The target was S-adenosylmethionine--diacylglycerol 3-amino-3-carboxypropyl transferase from Actinomycetes.

Target sequence: MSRQPEAPPHTVRRTELPGAVDDRLYFAQVREDPELEIAAFAGHGDGPIAVVGSAGCTALSLLAAGATEVVAVDVNRTQNHLVEFKAAAISQLEPATALGLLGGSAMVAAARRSAYAQVRGVLTPGARAYWDAHPQAIASGVLQAGVTERLMRLIARTLRLVHPRRTGRLLALRTLDEQREFYRREWDTVGWRLLFGVLCNRLVLRRTYDERFFAHVENPSYARHFRQVAEHTLTGLDIDGNYFLQLLLTGGYQQARPPYLAGPVPVDRLHLVDGTFTGYLRTRPDASMAGFALSNICEWLSPAEVDELFAEIVRTARPGARLVFRNFVGWTEVPPRWRDAVREDRARGEELMRTDRSLCQRRFAICEVTP

Starting minibinder sequence: MDDLIRRFLDAVRNDPEMDDDLFLVHSSHILLYARYFEENGTGTPEEIEGLRRAAREGYRAFQERKRRQ

Backbone model:
Amino acid sequence: MSRQPEAPPHTVRRTELPGAVDDRLYFAQVREDPELEIAAFAGHGDGPIAVVGSAGCTALSLLAAGATEVVAVDVNRTQNHLVEFKAAAISQLEPATALGLLGGSAMVAAARRSAYAQVRGVLTPGARAYWDAHPQAIASGVLQAGVTERLMRLIARTLRLVHPRRTGRLLALRTLDEQREFYRREWDTVGWRLLFGVLCNRLVLRRTYDERFFAHVENPSYARHFRQVAEHTLTGLDIDGNYFLQLLLTGGYQQARPPYLAGPVPVDRLHLVDGTFTGYLRTRPDASMAGFALSNICEWLSPAEVDELFAEIVRTARPGARLVFRNFVGWTEVPPRWRDAVREDRARGEELMRTDRSLCQRRFAICEVTP
Amino acid sequence: MDDLIRRFLDAVRNDPEMDDDLFLVHSSHILLYARYFEENGTGTPEEIEGLRRAAREGYRAFQERKRRQ
Repeated sequence: MSRQPEAPPHTVRRTELPGAVDDRLYFAQVREDPELEIAAFAGHGDGPIAVVGSAGCTALSLLAAGATEVVAVDVNRTQNHLVEFKAAAISQLEPATALGLLGGSAMVAAARRSAYAQVRGVLTPGARAYWDAHPQAIASGVLQAGVTERLMRLIARTLRLVHPRRTGRLLALRTLDEQREFYRREWDTVGWRLLFGVLCNRLVLRRTYDERFFAHVENPSYARHFRQVAEHTLTGLDIDGNYFLQLLLTGGYQQARPPYLAGPVPVDRLHLVDGTFTGYLRTRPDASMAGFALSNICEWLSPAEVDELFAEIVRTARPGARLVFRNFVGWTEVPPRWRDAVREDRARGEELMRTDRSLCQRRFAICEVTP
Repeated sequence: MDDLIRRFLDAVRNDPEMDDDLFLVHSSHILLYARYFEENGTGTPEEIEGLRRAAREGYRAFQERKRRQ
């Protein structure tokens, strides 16, 4: 009704399963580099790929890269309201306006409200009701609205206390040699090293996150892990074009952007599911899925629930289907019962992991399912 | 170190977005610096006490600021 006739459909298909909940918006952006999933699904993108939804970053980026059908699954309806918002913005607006509406670039609140009014008509009724009720999040930019983004802002502001003027110089570095010299001479200070201890402090985590969400990051080995990942990113990967770092330190994007913000996305190929990943797979026929991207959900599941998830992955996979999963702080192995059907290429996963620019990932597993 | 203390106190007093969470993070960082110097035998006793005094002064300034709100 709010769109002109003859426009491609821009309302994404959305299905609700039993057990979906309404909770806080935990992520407006994932800290997972979608180039790894894009590479893993090269040659595997013809058919439906089930993806953990979160903030839609991986799902939309796979579509931008040519995946023919992506199903983004999240039990938290609020996460899928955000994915709808993103899909509406990028499909209905000029790219610069969509970026501004989302909060990836500067835009005054009145302009964001006006841009939202242009896209709200393609939202499903539930998503529209949600966003109509959250005008301040829209005015401030929805990419800043999640619980995780509050922690990122605290990091960035504390880093400016610790390293006045150094963040601008860091972001101006153009070569790995410059990065390694700058890191050694100017960046790797006691203040920088102590930052990771502060961020793993229980009192800080309780004020910004649900205790369950970050319970195991209080361990000193996790602070050391995150410092090592950050060091690898700052000394072993190009900072030029690292939009994860740019967004963290400045709150916005410049020229480099996630794939779903860098070019066209065929949002008509997106299907949103409110429900658990295992619950969605139970609705699918045998041998119906081209691929699976689990993110780190196995870290949140009991061993029995992981076994059940893998049973459904094996049942629903086409022969040769691609499976990827990640670890944030834990370590997930394919359950022994399923190792004949789910074969991990550990060397390839380690190679891909070394290229992840997202500053916080521990493991990327790439597997082939041969039922 | 004097620069860090000055920036900390300035932020506590004058940053329009200073709230409970940001103060906690900033003050925790100051106190971890003091503990680091103490545990590693780096930093003078004056530097260590200066950091701890700054954290106490920051707390008072932050509470006073909250009271005016």

All structures and binding effects described here are computed predictions that would need testing at the bench.

The first design carried L24F, in the binder's second helix, and compared with the starting sequence it showed essentially no change in predicted affinity. Leucine had rested against target L203 and V204. Phenylalanine kept both and also reached target R207, while binder D20 gained a backbone hydrogen bond to that arginine. Either hydrophobic side chain apparently suited this patch, and the added contacts brought no clear benefit. The starting sequence remained the baseline, the design to beat.

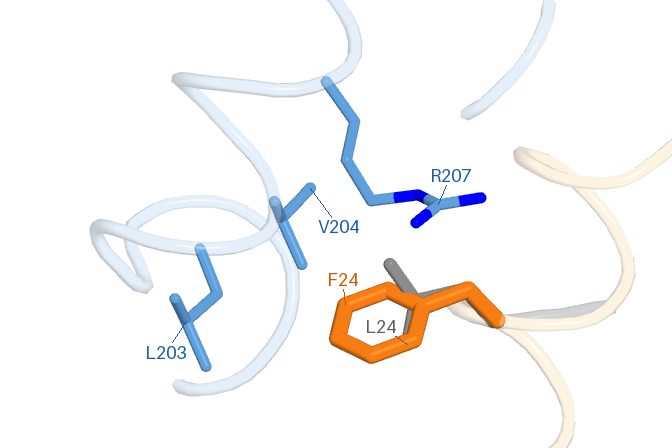
The L24F swap beside target L203, V204 and R207, with the old side chain in gray, the new one in orange and target residues in blue. Only one of the repeated predictions is pictured each time, with dashes for its possible hydrogen bonds; the text goes by what most predictions agree on, which may be fewer bonds.

The next design combined L24F, H26W and H29F, all in the second helix, and its predicted affinity came out ahead of the baseline. Binder H26 had touched target T158 and L161. Tryptophan kept these, extended to target R157 and formed a hydrogen bond with T158. Binder H29 had lain against target V162, G191, L194 and V198, with a hydrogen bond to the G191 backbone. Phenylalanine gave up that bond and L194 but kept the rest, and binder F24 again reached target R207. Nearby, target L154 traded binder D21 for V25, and binder S28 lost touch with target V198.

Larger, less polar rings plausibly suited this mostly hydrophobic surface better than histidines did. Since L24F alone had been neutral, the histidine replacements were the likelier source of the gain, though this design could not separate them. All three swaps entered the baseline.

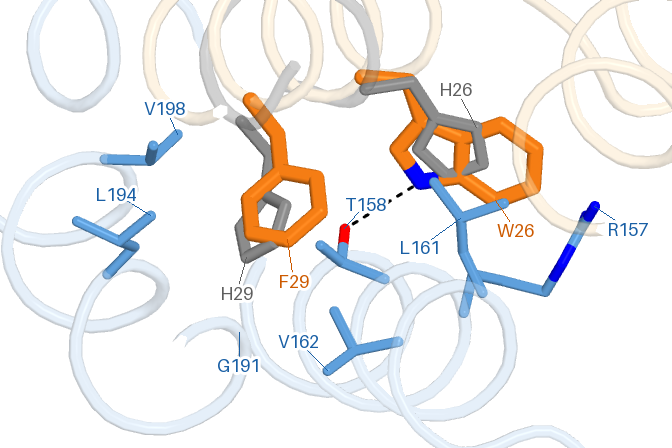
The H29F and H26W swaps with target R157, T158, L161, V162, G191, L194 and V198.

Introduced into this new baseline, L22Y severely compromised the predicted affinity. Binder L22, early in the second helix, had sat against target L154 and R157. Tyrosine retained both and added a hydrogen bond to the L154 backbone, so the contacts did not explain the loss. The long, rigid ring may have fitted poorly where a branched leucine had been comfortable. The swap was dropped.

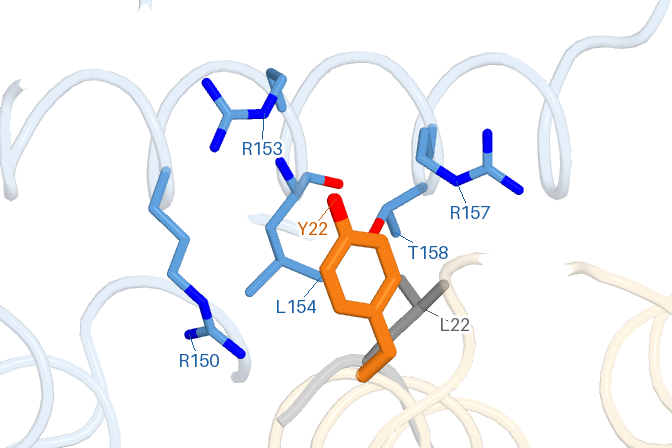
The L22Y swap near target R150, R153, L154, R157 and T158.

Compared with the baseline, the design carrying D3E, F24L, W26H and F29Y showed a large loss of modelled affinity. Binder position 3, in the first helix, had no lasting contact with the target as either acid. Returning to L24 removed the contact with target R207, and returning to H26 removed both the contact with target R157 and the hydrogen bond to T158. Binder Y29 kept the phenylalanine's partners and added target L194, but brought a hydroxyl into hydrophobic surroundings. Target L154 also switched back from binder V25 to D21. Undoing much of the earlier gain probably contributed, though no one swap could be blamed, and none was kept.

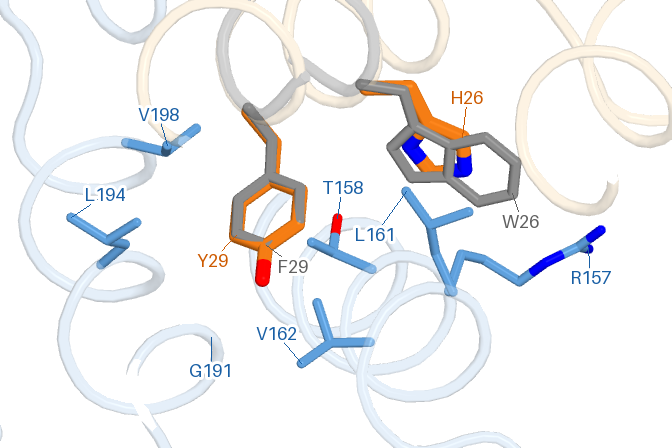
The F29Y and W26H swaps with target R157, T158, L161, V162, G191, L194 and V198.

The predicted affinity of the V25W design, set against the baseline, came out far behind. Binder V25 sat on the second helix in the middle of the interface, touching target L154, T158 and V204. Tryptophan touched these as well as target L151, I155, V198 and L199. A longer list of neighbors need not mean a better fit: one reading is that the bulky ring crowded a space that valine already filled well. Valine stayed.

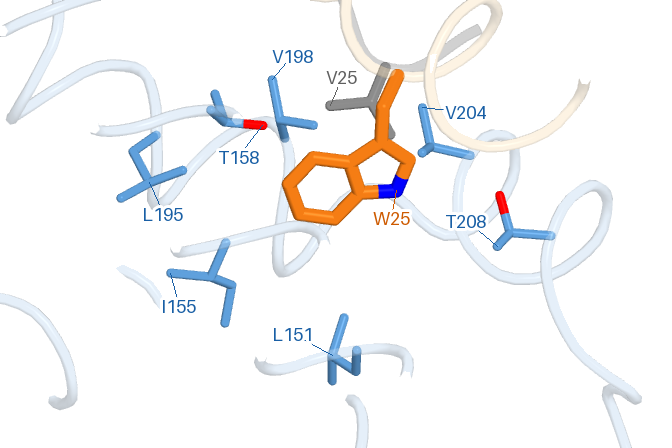
The V25W swap among target L151, I155, T158, L195, V198, V204 and T208.

Placed farther along the binder's second helix, Y33L improved the predicted affinity. Tyrosine had leaned on target V190 and L194, whereas leucine touched only L194. The contacts alone did not account for the gain, but a smaller, wholly nonpolar side chain may have settled more easily against this hydrophobic stretch, with no hydroxyl to accommodate. Y33L joined the baseline.

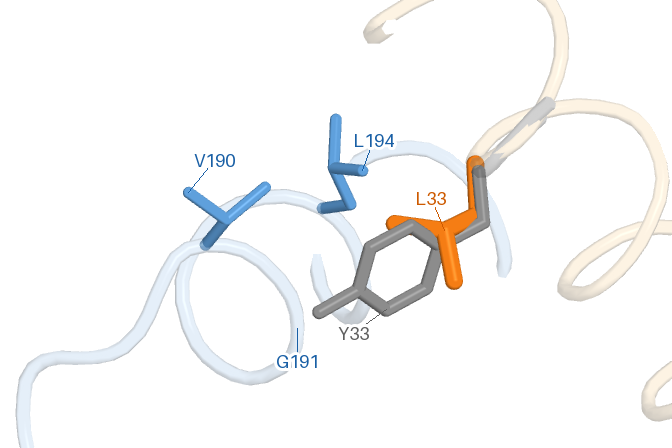
The Y33L swap beside target V190, G191 and L194.

Relative to that updated baseline, the design with D15Y, D21Y, F24Q and W26M showed a steep drop in predicted affinity. It could not be placed reliably on the target, so only the old contacts could be read. Binder D15, in the loop before the second helix, had formed a salt bridge with target R157, and binder D21 had bridged target R150 and R207. Binder F24 had covered target L203 and V204, and W26 had supplied its broad ring and its bond to target T158. Removing two charges and two aromatic contacts together probably weakened several anchors at once. The baseline stood.

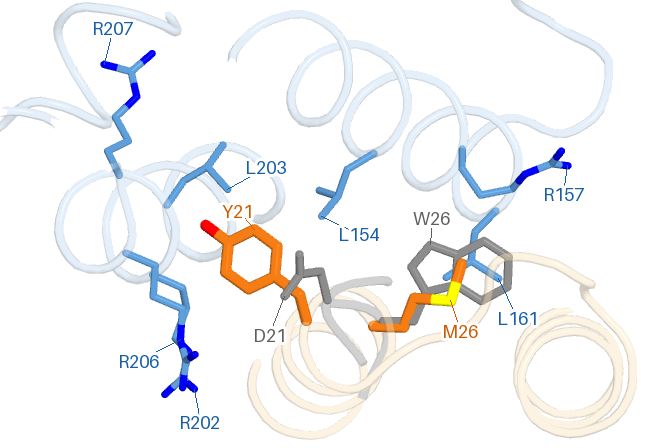
The D21Y and W26M swaps with target L154, R157, L161, R202, L203, R206 and R207.

With R7E, D19N, L32Y and Y36L, the computed affinity fell far behind the baseline, and again no trustworthy binding arrangement emerged. Binder R7, in the first helix, had hydrogen-bonded to the backbone of target L161 and touched P164, while the binder's loop residue D19 had no persistent partner. On the second helix, L32 had met target L194, and Y36 had met target V190 and L194. A glutamate side chain cannot donate a hydrogen bond as arginine does, which offered one possible cause among the four changes. All were discarded.

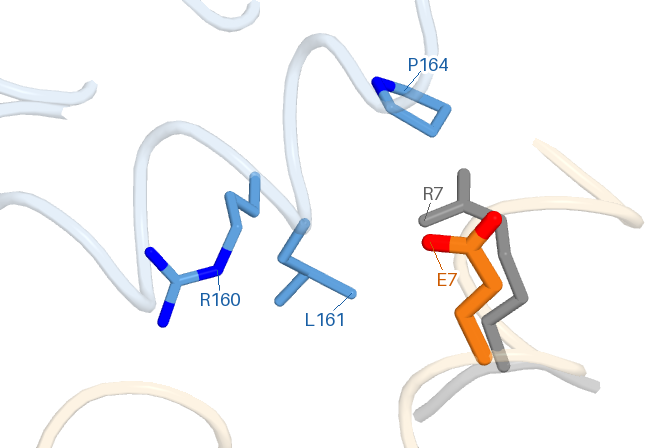
The R7E swap near target R160, L161 and P164.

Introduced together, D19E, D21W and Y36M left the predicted affinity badly compromised. Binder E19 gained a salt bridge to target R150. W21 spread across target R150, L151, L154, V204, R207 and T208, but gave up the aspartate's salt bridges to both arginines. Binder M36 held target V190 and lost L194, and binder V25 lost target T158. The result suggested that extra surface contact was a poor substitute for an acid between two positive charges, although the other swaps may have shared the cost. The baseline was unchanged.

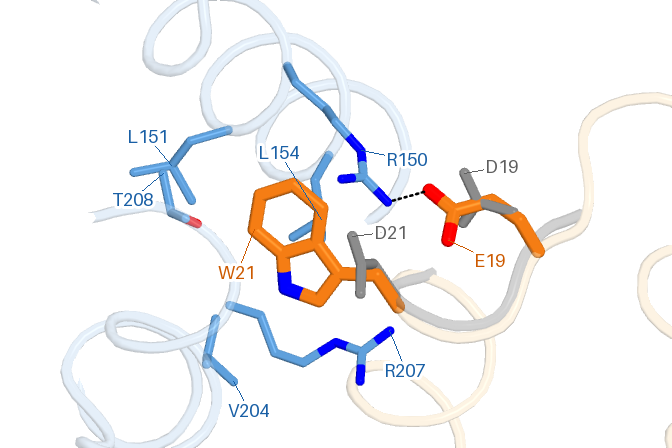
The D21W and D19E swaps with target R150, L151, L154, V204, R207 and T208.

In comparison to the baseline, the binder carrying only R7Y showed a large loss of predicted affinity. Tyrosine lay against target R160, L161 and P164 but lacked the arginine's hydrogen bond to the L161 backbone. A new salt bridge from binder D3 to target R165 and a contact from binder F29 to target L161 did not compensate. The backbone bond, perhaps helped by arginine's positive charge near the end of a target helix, therefore seemed important. R7 was retained.

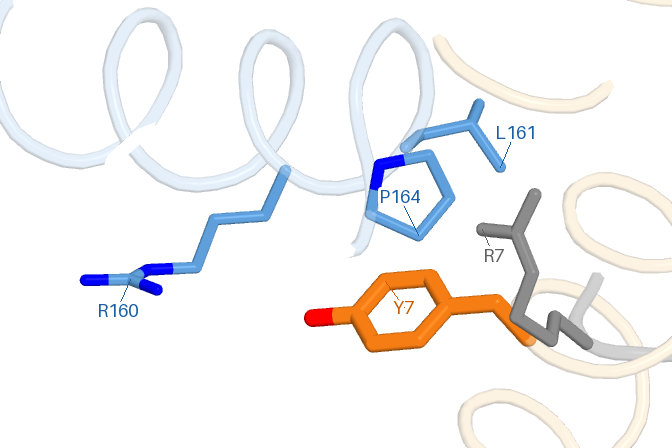
The R7Y swap beside target R160, L161 and P164.

The modelled affinity of a design combining R7W, D15Q, L22K and Y36I trailed the baseline by a wide margin. Its position on the target was too uncertain to assign new contacts. The swaps removed the arginine that had bonded to target L161, the charge that had paired with target R157, and the ring that had covered target V190 and L194. They also put a positive lysine where binder L22 had touched target L154 and R157, inviting repulsion. Any of these could have mattered, and none was carried forward.

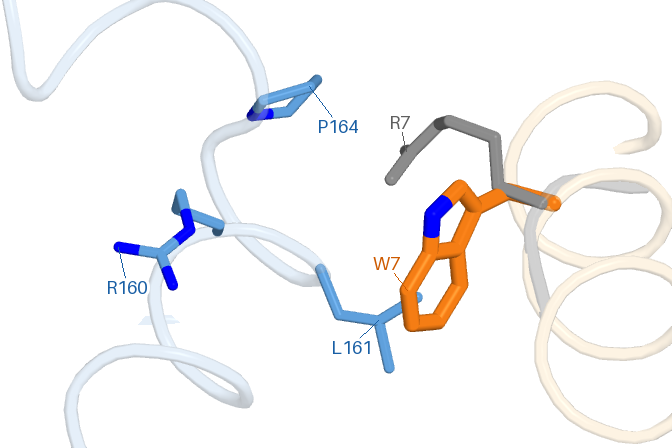
The R7W swap, with the variant laid onto the earlier design's pose, near target R160, L161 and P164.

On its own, W26F weakened the predicted affinity. Phenylalanine still touched target R157, T158 and L161, but it has no ring NH, and the hydrogen bond to T158 disappeared. This isolated the value of tryptophan at binder position 26, which probably came from that bond, its larger surface, or both. W26 stayed.

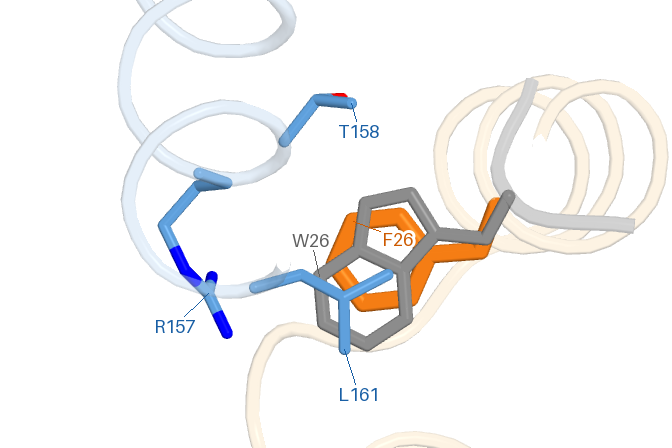
The W26F swap beside target R157, T158 and L161.

Against the baseline, the F29E design showed a sharp loss of computed affinity. Phenylalanine had covered target V162, G191 and V198, while glutamate reached only V162. Binder L32 and Y36 both lost target L194, although binder L33 picked up target V190. Burying a charge among nonpolar residues is costly, and here it appeared to disturb the neighboring packing too. F29 was kept.

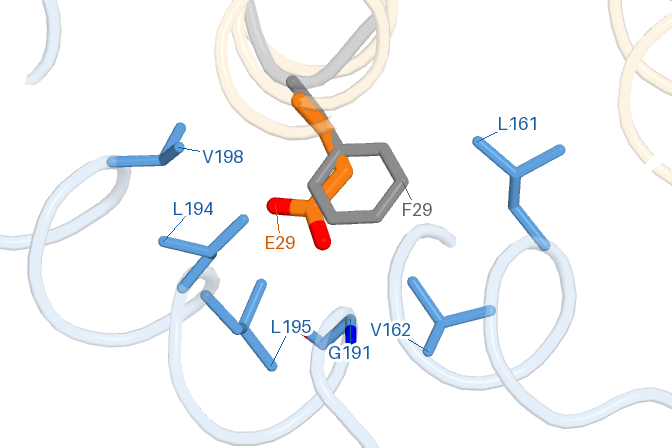
The F29E swap among target L161, V162, G191, L194, L195 and V198.

The predicted affinity of the design carrying I30M, L32A, P45D and R60E came out ahead of the baseline. In the binder's second helix, L32 had rested on target L194, whereas alanine only grazed L194 and V198. Binder position 30 in the same helix, and positions 45 and 60 in the third, made no sustained target contact before or after. The contacts thus left the gain unexplained. Replacing a proline may have helped the third helix, or added negative charge may have suited the arginine-rich site, but no swap was tested alone. All four were kept.

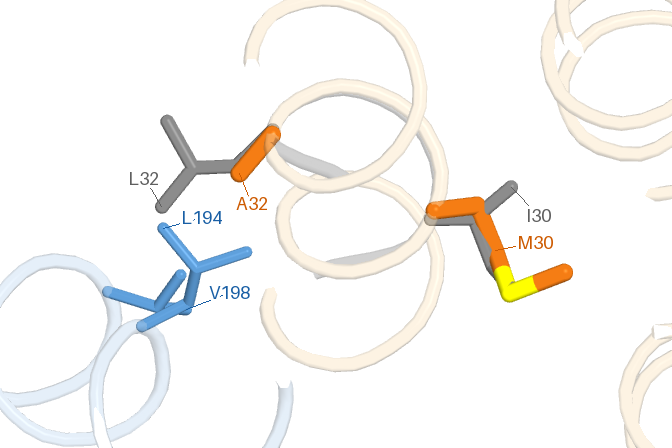
The L32A and I30M swaps with target L194 and V198.

That design was the best overall, with a predicted affinity far better than the start and a confidently modelled interface. It carried L24F, H26W, H29F, I30M, L32A, Y33L, P45D and R60E.

Final sequence: MDDLIRRFLDAVRNDPEMDDDLFFVWSSFMLALARYFEENGTGTDEEIEGLRRAAREGYEAFQERKRRQ

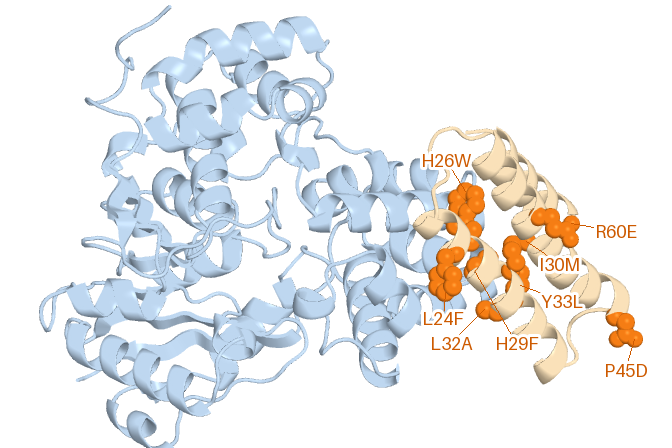
The whole final complex, with the target in pale blue, the binder in pale orange and side chains that differ from the start as orange spheres.

For this target, the predictions favored a hydrophobic face on the binder's second helix, with each side chain sized to its site. That meant tryptophan at 26 to cover target R157 and L161 and bond to T158, phenylalanine at 29 against target V162, G191 and V198, and the smaller L22, V25 and L33 around them. Binder position 24 accepted leucine or phenylalanine in the starting background, and position 32 could be as small as alanine. Binder Y36 covered target V190 and L194, though it was never changed alone.

Around that face, the predictions favored polar anchors: binder R7 bonding to the backbone of target L161, binder D15 and E17 pairing with target R157, and binder D21 between target R150 and R207. Support for the acids came only from modelled contacts and, for D15 and D21, combined swaps. The changes to avoid, by these predictions, were bulky aromatics at binder positions 22 and 25, a negative charge at 29, a smaller ring at 26, and trading an anchoring hydrogen bond or salt bridge for more surface contact.